The target was the type III secretion protein HrpV from Pseudomonas.

Target sequence: MSARNTDKAQFYAEVVAGRPAIWEIAAGVAFCTRRECLDWGLALQVDWHSLGPSQLGDALERRFDDPERYNDYFLFLDSRRDFVVWHCLPGELDTAALDEISAHQLQLMGLEHLGEGLARH

Starting minibinder sequence: SIDDAIEDVKKAISILKEIIEGVEKFLERKKKEGLKVSEKDKYFAKMLLVNGIEFVLEKIEELIEKLQ

Predicted complex (target, then binder):
Amino acid sequence: MSARNTDKAQFYAEVVAGRPAIWEIAAGVAFCTRRECLDWGLALQVDWHSLGPSQLGDALERRFDDPERYNDYFLFLDSRRDFVVWHCLPGELDTAALDEISAHQLQLMGLEHLGEGLARH
Amino acid sequence: SIDDAIEDVKKAISILKEIIEGVEKFLERKKKEGLKVSEKDKYFAKMLLVNGIEFVLEKIEELIEKLQ
């Protein structure tokens, strides 16, 4: 609840520190940390009500058409019916790695415009 | 309302269709390239399909409850 209005810098600091964090970047769209298959990772989550036409299908196509870029990104529908783009976090994590991972997650979902708005001071 | 429940079923079915088509395109590409599907890709494809089916069933059950 309190993490929903965290700005980018606060969210990154929590993630680098290895603490659970959530950052809502638009209605129904959030970055969060979550464990999958025993690995800690960064997720971009989209509530199923917020999915646009073809958004999910286009994300899958992008993931599979460019494996050199997206091989380590995993797309799934979770038990709460959020559509999730997940990537494991490396042992030595810095803000540059988070920028790259989050940008790829936004690219997969066709939400690049949200990344540009969030980078502004 | 019953109309809202019908729309939820339609949305869940649309999502499942997108999942099925995405997985089919992926498998067809692997076949064309003569490549095996990785265990992680199998796991996530399975979870997409299973959860998509469960989502449709959930919305159908909600619709049935409103018809009673």
């Amino acid at each position: 609840m309190s993490a929903r209005n965290t700005d980018k810098a606060q969210f990154y600091a929590e993630v680098v520190a290895g603490r659970p964090a959530i950052w809502e970047i638009a209605a129904g769209v959030a970055f969060c940390t979550r464990r999958e298959c025993l690995d800690w990772g960064l997720a971009l989550q989209v509530d199923w009500h917020s999915l646009g036409p073809s958004q999910l299908g286009d994300a899958l196509e992008r993931r599979f058409d460019d494996p050199e870029r997206y091989n380590d990104y995993f797309l799934f529908l979770d038990s709460r019916r959020d559509f999730v783009v997940w990537h494991c976090l490396p042992g030595e994590l810095d803000t540059a790695a988070l920028d790259e991972i989050s940008a790829h997650q936004l690219q997969l979902m066709g939400l690049e415009h949200l990344g540009e708005g969030l980078a502004r001071h | 309302s019953i109309d809202d429940a019908i729309e939820d079923v339609k949305k869940a079915i649309s999502i499942l269709k997108e999942i099925i088509e995405g997985v089919e395109k992926f498998l067809e590409r692997k076949k064309k390239e003569g490549l095996k599907v990785s265990e992680k890709d199998k796991y996530f494809a399975k979870m997409l399909l299973v959860n998509g089916i469960e989502f449709v069933l959930e919305k159908i059950e909600e619709l049935i409850e409103k018809l009673q």

All structures and outcomes here were computed, not measured in the laboratory.

## Mutant 1: K11R+E18K+E58Q

K11R+E18K+E58Q was predicted to be deleterious, leaving the starting design as the current lead. Binder E18 had hydrogen-bonded to the backbone of target L56 and G57, whereas lysine only grazed target L60. Q58 gave up a salt bridge to target R81, while R11 kept its target partners, W48 and L51. Either polar loss could have been responsible.

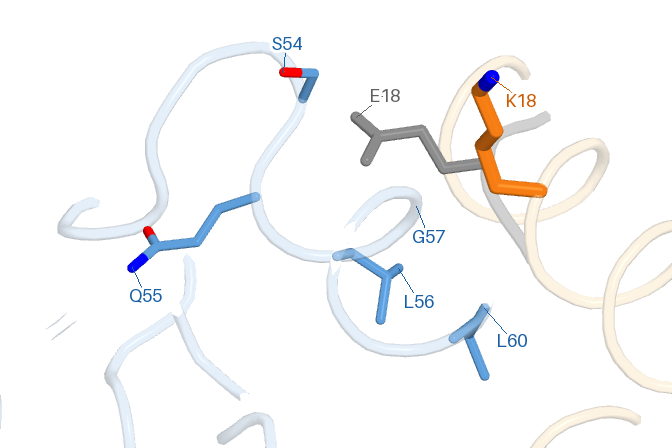
E18K, with the old side chain in gray, the new in orange, and target S54, L56, G57 and L60 in blue. In every panel, a dashed line is a polar contact in that particular model; the text goes by what most predictions agree on, which may be fewer bonds.

## Mutant 2: I15A+F26I

With I15A+F26I, predicted binding was weaker, and the pair was dropped. Binder I15 had rested against target L51, but the short alanine merely brushed target L56. I26 still met target F64, so reduced hydrophobic packing at position 15 seemed the likelier cause.

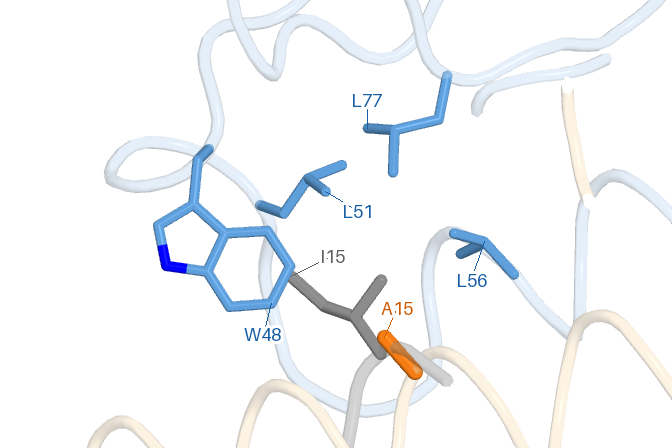
I15A beside target W48, L51, L56 and L77.

## Mutant 3: M47K+E54K

M47K+E54K came out ahead in the prediction and became the current lead. Binder M47 had scarcely reached target L77; lysine formed a salt bridge with target E36 and lay against target F76. Lysine suits such a site, having a charged tip on a hydrocarbon stem. K54 made no lasting contact, which suggested, without proving, that K47 supplied the gain.

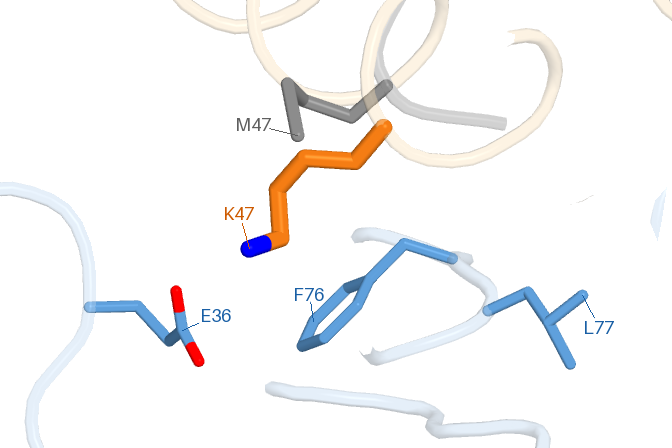
M47K with target E36, F76 and L77.

## Mutant 4: F55L

Predicted affinity rose with F55L, which was carried forward. Leucine touched the same target residues as phenylalanine, W48 and R81. Elsewhere, binder D8 and K11 gained contacts with target H49, and binder I15 with target W48, although K11 lost a backbone hydrogen bond. The smaller side chain may have let the binder's first helix settle more snugly.

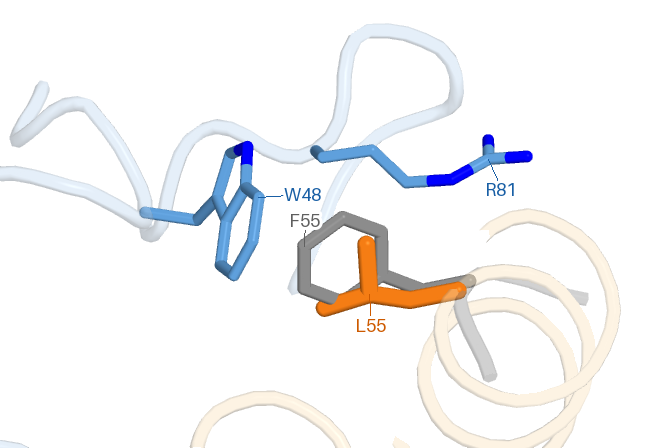
F55L with target W48 and R81.

## Mutant 5: S14D+K17S+R29K

S14D+K17S+R29K was predicted to be neutral and was not kept. Binder positions 14 and 17 had no persistent target contact before or after. K29 lost arginine's packing against target F64 and P67 but preserved the hydrogen bond to the F64 backbone.

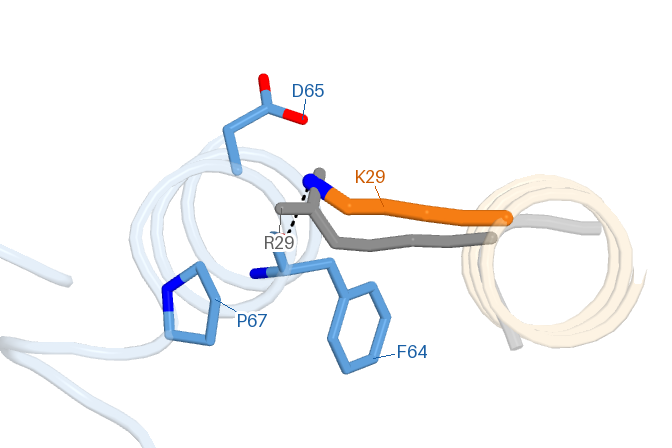
R29K near target F64, D65 and P67.

## Mutant 6: L48V

L48V was predicted to be strongly damaging, so leucine stayed. Binder L48 had nestled among target L75, F76 and F83, of which valine reached only F76. Valine is one carbon shorter and branches next to the backbone, so it probably left this hydrophobic patch underfilled. Because the replacement came alone, the large predicted loss could be assigned to this position.

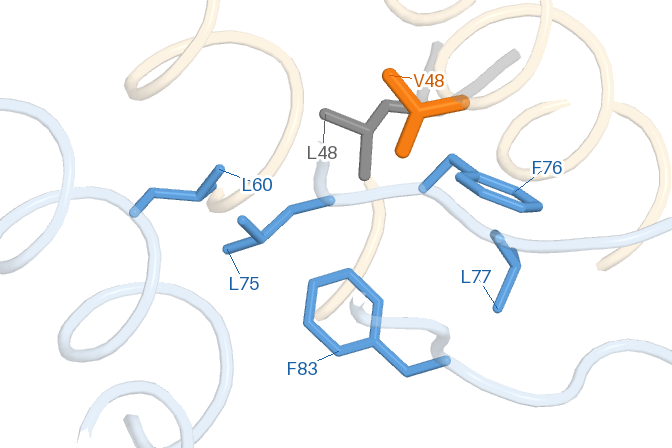
L48V among target L60, L75, F76 and F83.

## Mutant 7: S14D+K59Q

S14D+K59Q was predicted to be tolerated, and the current lead stood. Binder position 14 again made no regular contact. Q59 leaned on target W48 as lysine had, suggesting that this contact did not need a positive charge.

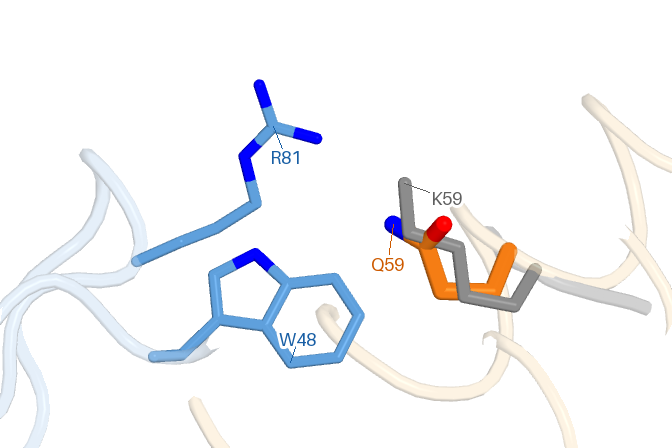
K59Q beside target W48 and R81.

## Mutant 8: F44I+L55V+K59W

F44I+L55V+K59W came out far behind in the prediction and was discarded. The ring of binder F44 had spanned target E36, C37, F74, F76 and W86; isoleucine met only target F64 and F74. V55 lost touch with target R81, which the bulky W59 now reached. Losing the broad aromatic contact was a plausible cause, but the three effects could not be separated.

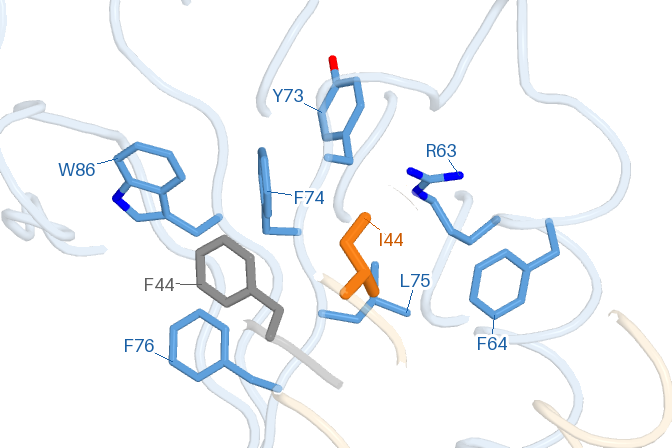
F44I with target F64, F74, F76 and W86.

## Mutant 9: R29K

On its own, R29K left predicted binding about the same, and arginine was retained. This time lysine packed against target F64 but lost the backbone hydrogen bond and the contact with target P67. Together with mutant 5, this suggested that the exact interaction here mattered little.

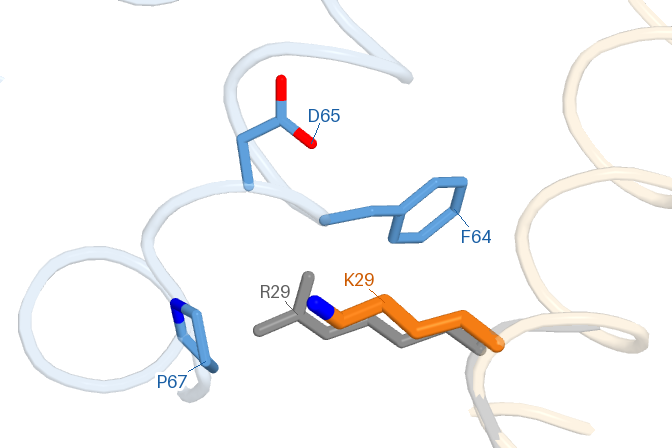
R29K alongside target F64, D65 and P67.

## Mutant 10: K40I+N51I

Predicted affinity fell sharply with K40I+N51I, and neither replacement was kept. Binder position 40 held on to target F74 but lost target C37 and a salt bridge to target D39. I51 packed against target L77, D78 and R81, yet its nonpolar side chain could not reproduce asparagine's hydrogen bond to the L77 backbone. This mutant alone could not show which change mattered more.

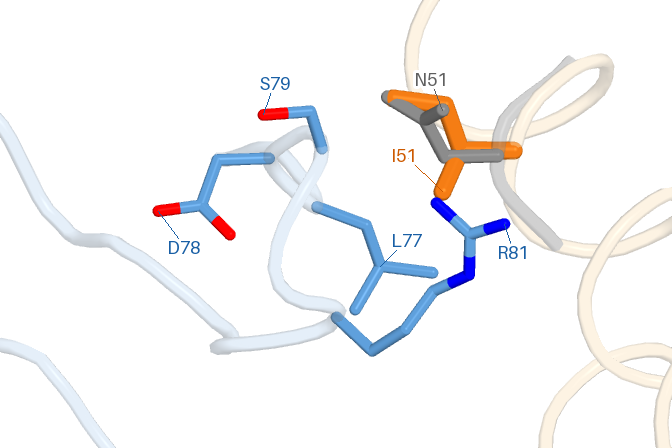
N51I beside target L77, D78, S79 and R81.

## Mutant 11: K25H+L48W

K25H+L48W was predicted to be highly deleterious and was set aside. The binder's new tryptophan kept leucine's partners and added target L60 and L77, while H25 traded a salt bridge with target E61 for contact with target F64. Touching more residues need not mean fitting better: the large ring may have displaced the binder, whose E18 lost its hold on target S54. H25 could also have contributed.

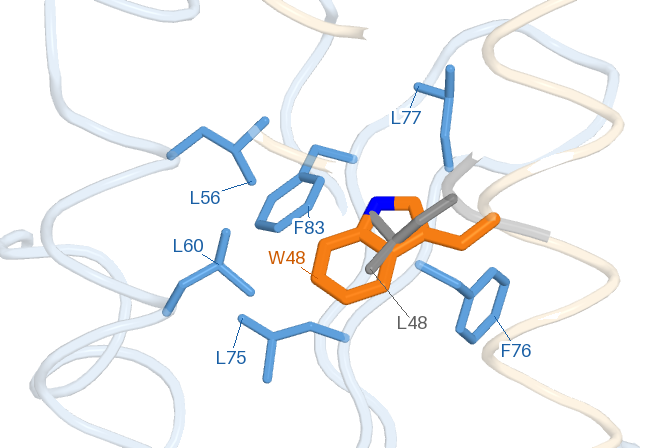
L48W among target L60, L75, F76, L77 and F83.

## Mutant 12: I19V+F44M

I19V+F44M came out behind in the prediction, leaving the current lead unchanged. Binder V19 still touched target L56. M44 kept target F74 but shifted toward target R63, F64 and L75, away from E36, C37, F76 and W86. As in mutant 8, the result hinted that a flat ring suited this site, though position 44 was again not changed alone.

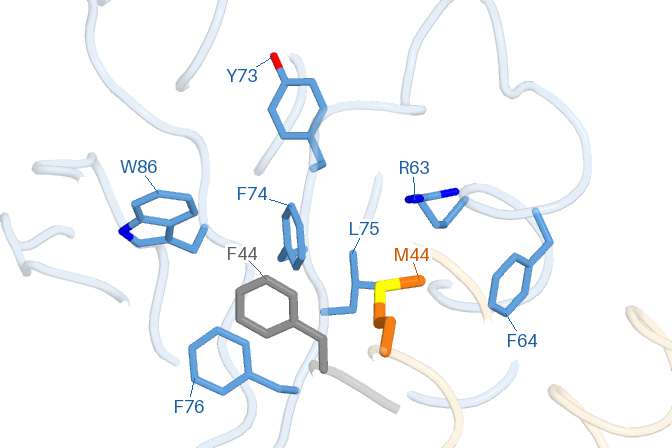
F44M with target R63, F64, F74, L75, F76 and W86.

## Mutant 13: E18Q+A45L+K59Q

E18Q+A45L+K59Q was predicted to be advantageous, and all three replacements entered the current lead. Binder Q18 kept glutamate's packing and hydrogen-bonded to the target backbone at P53 and G57 instead of S54, L56 and G57. An amide can both donate and accept hydrogen bonds, which may suit this stretch better than glutamate or the earlier lysine. L45 made a glancing contact with target F64, and Q59 stayed on target W48. Since K59Q had appeared neutral in mutant 7, the gain more likely came from position 18 or 45.

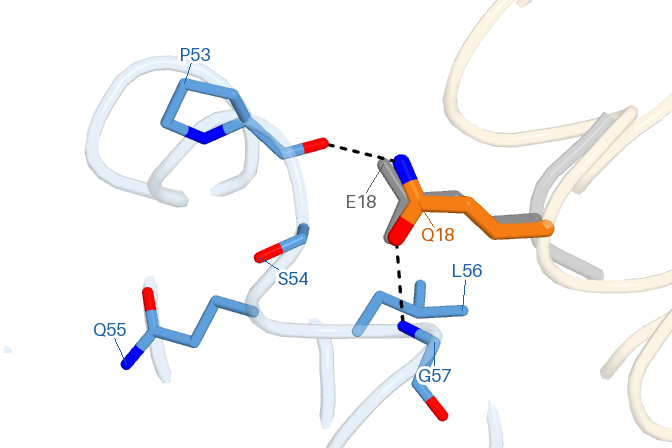
E18Q with target P53, S54, L56 and G57.

## Mutant 14: R29L+K54E

R29L+K54E came out level in the prediction and was not adopted. Binder L29 packed against target F64 but gave up arginine's backbone hydrogen bond and its salt bridge to target D65. E54 formed a salt bridge with target R81, against which K54 had by now been resting. The effects may have cancelled, or both may have been small.

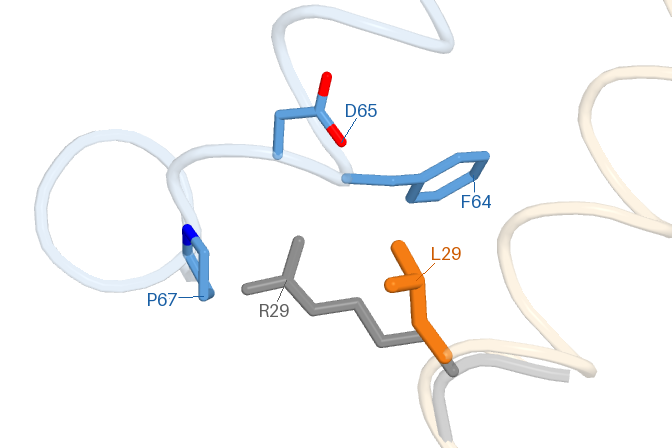
R29L near target F64, D65 and P67.

## Mutant 15: N51W

N51W was predicted to be tolerated, with no gain, so asparagine remained. Tryptophan lost the hydrogen bonds to target R81 and the L77 backbone, but spread across target L77, D78 and S79. The backbone bond was therefore not indispensable. Broader packing may have compensated as isoleucine could not, or mutant 10 may have suffered mainly from K40I.

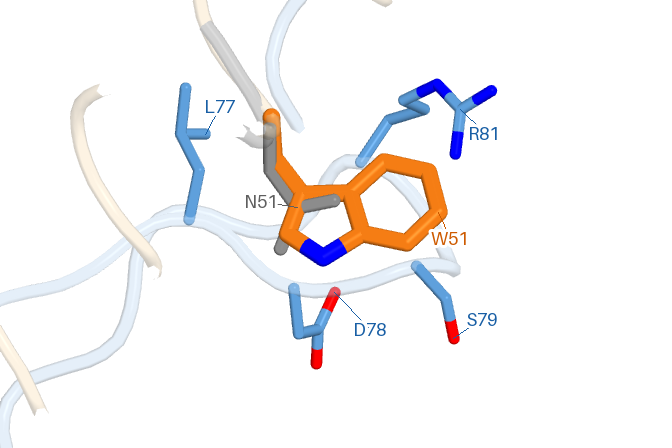
N51W beside target L77, D78, S79 and R81.

## Mutant 16: K54E

K54E alone was predicted to be neutral, and lysine stayed. Glutamate again formed a salt bridge with target R81, and the contacts did not explain why this brought no benefit. The result did suggest that R29L had cost little in mutant 14.

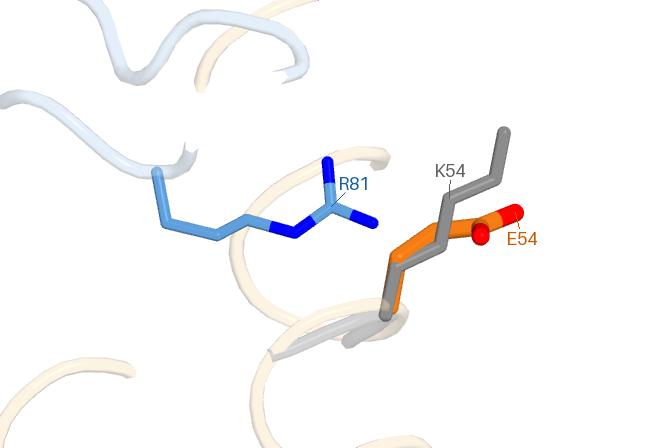
K54E with target R81.

## The final design

The best design was mutant 13, which carried E18Q+A45L+M47K+E54K+F55L+K59Q relative to the start. Its predicted binding was far stronger than that of the starting design, and its interface was modelled with confidence.

Final sequence: SIDDAIEDVKKAISILKQIIEGVEKFLERKKKEGLKVSEKDKYFLKKLLVNGIKLVLEQIEELIEKLQ

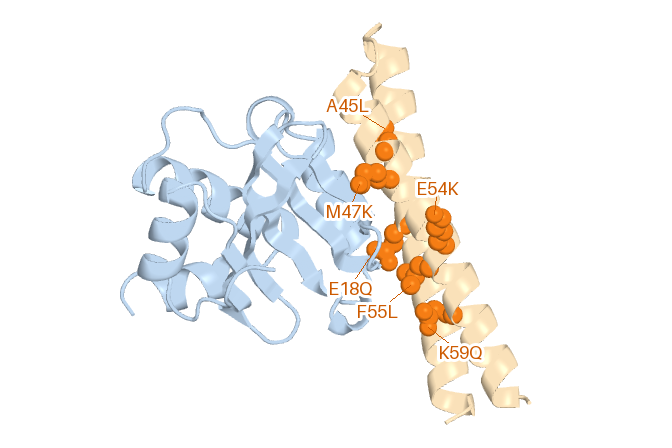
The final complex, with the target in pale blue, the binder in pale orange, and side chains that differ from the start as orange spheres.

## What HrpV wants from a binder

The predictions favored closely fitted hydrophobic side chains on the binder's second helix, facing target F74, F76, F83 and W86. Leucine at binder position 48 had the clearest support, and phenylalanine at 44 was supported by combined replacements. At 55, against target W48 and R81, leucine was preferred to phenylalanine. On the first helix, isoleucine at 15 appeared useful for reaching target L51.

Around this core, the favored designs paired binder K47, K40 and E58 with the opposite charges of target E36, D39 and R81, and placed glutamine at 18 against the target backbone from P53 to G57. None of these was tested alone. Binder position 51 accepted asparagine or tryptophan, and positions 14, 17, 29, 54 and 59 each tolerated some change.

The predictions argued most directly against shortening binder L48. With less certainty, they also disfavored tryptophan there, removing the ring at 44, alanine at 15, lysine at 18, and isoleucines at both 40 and 51.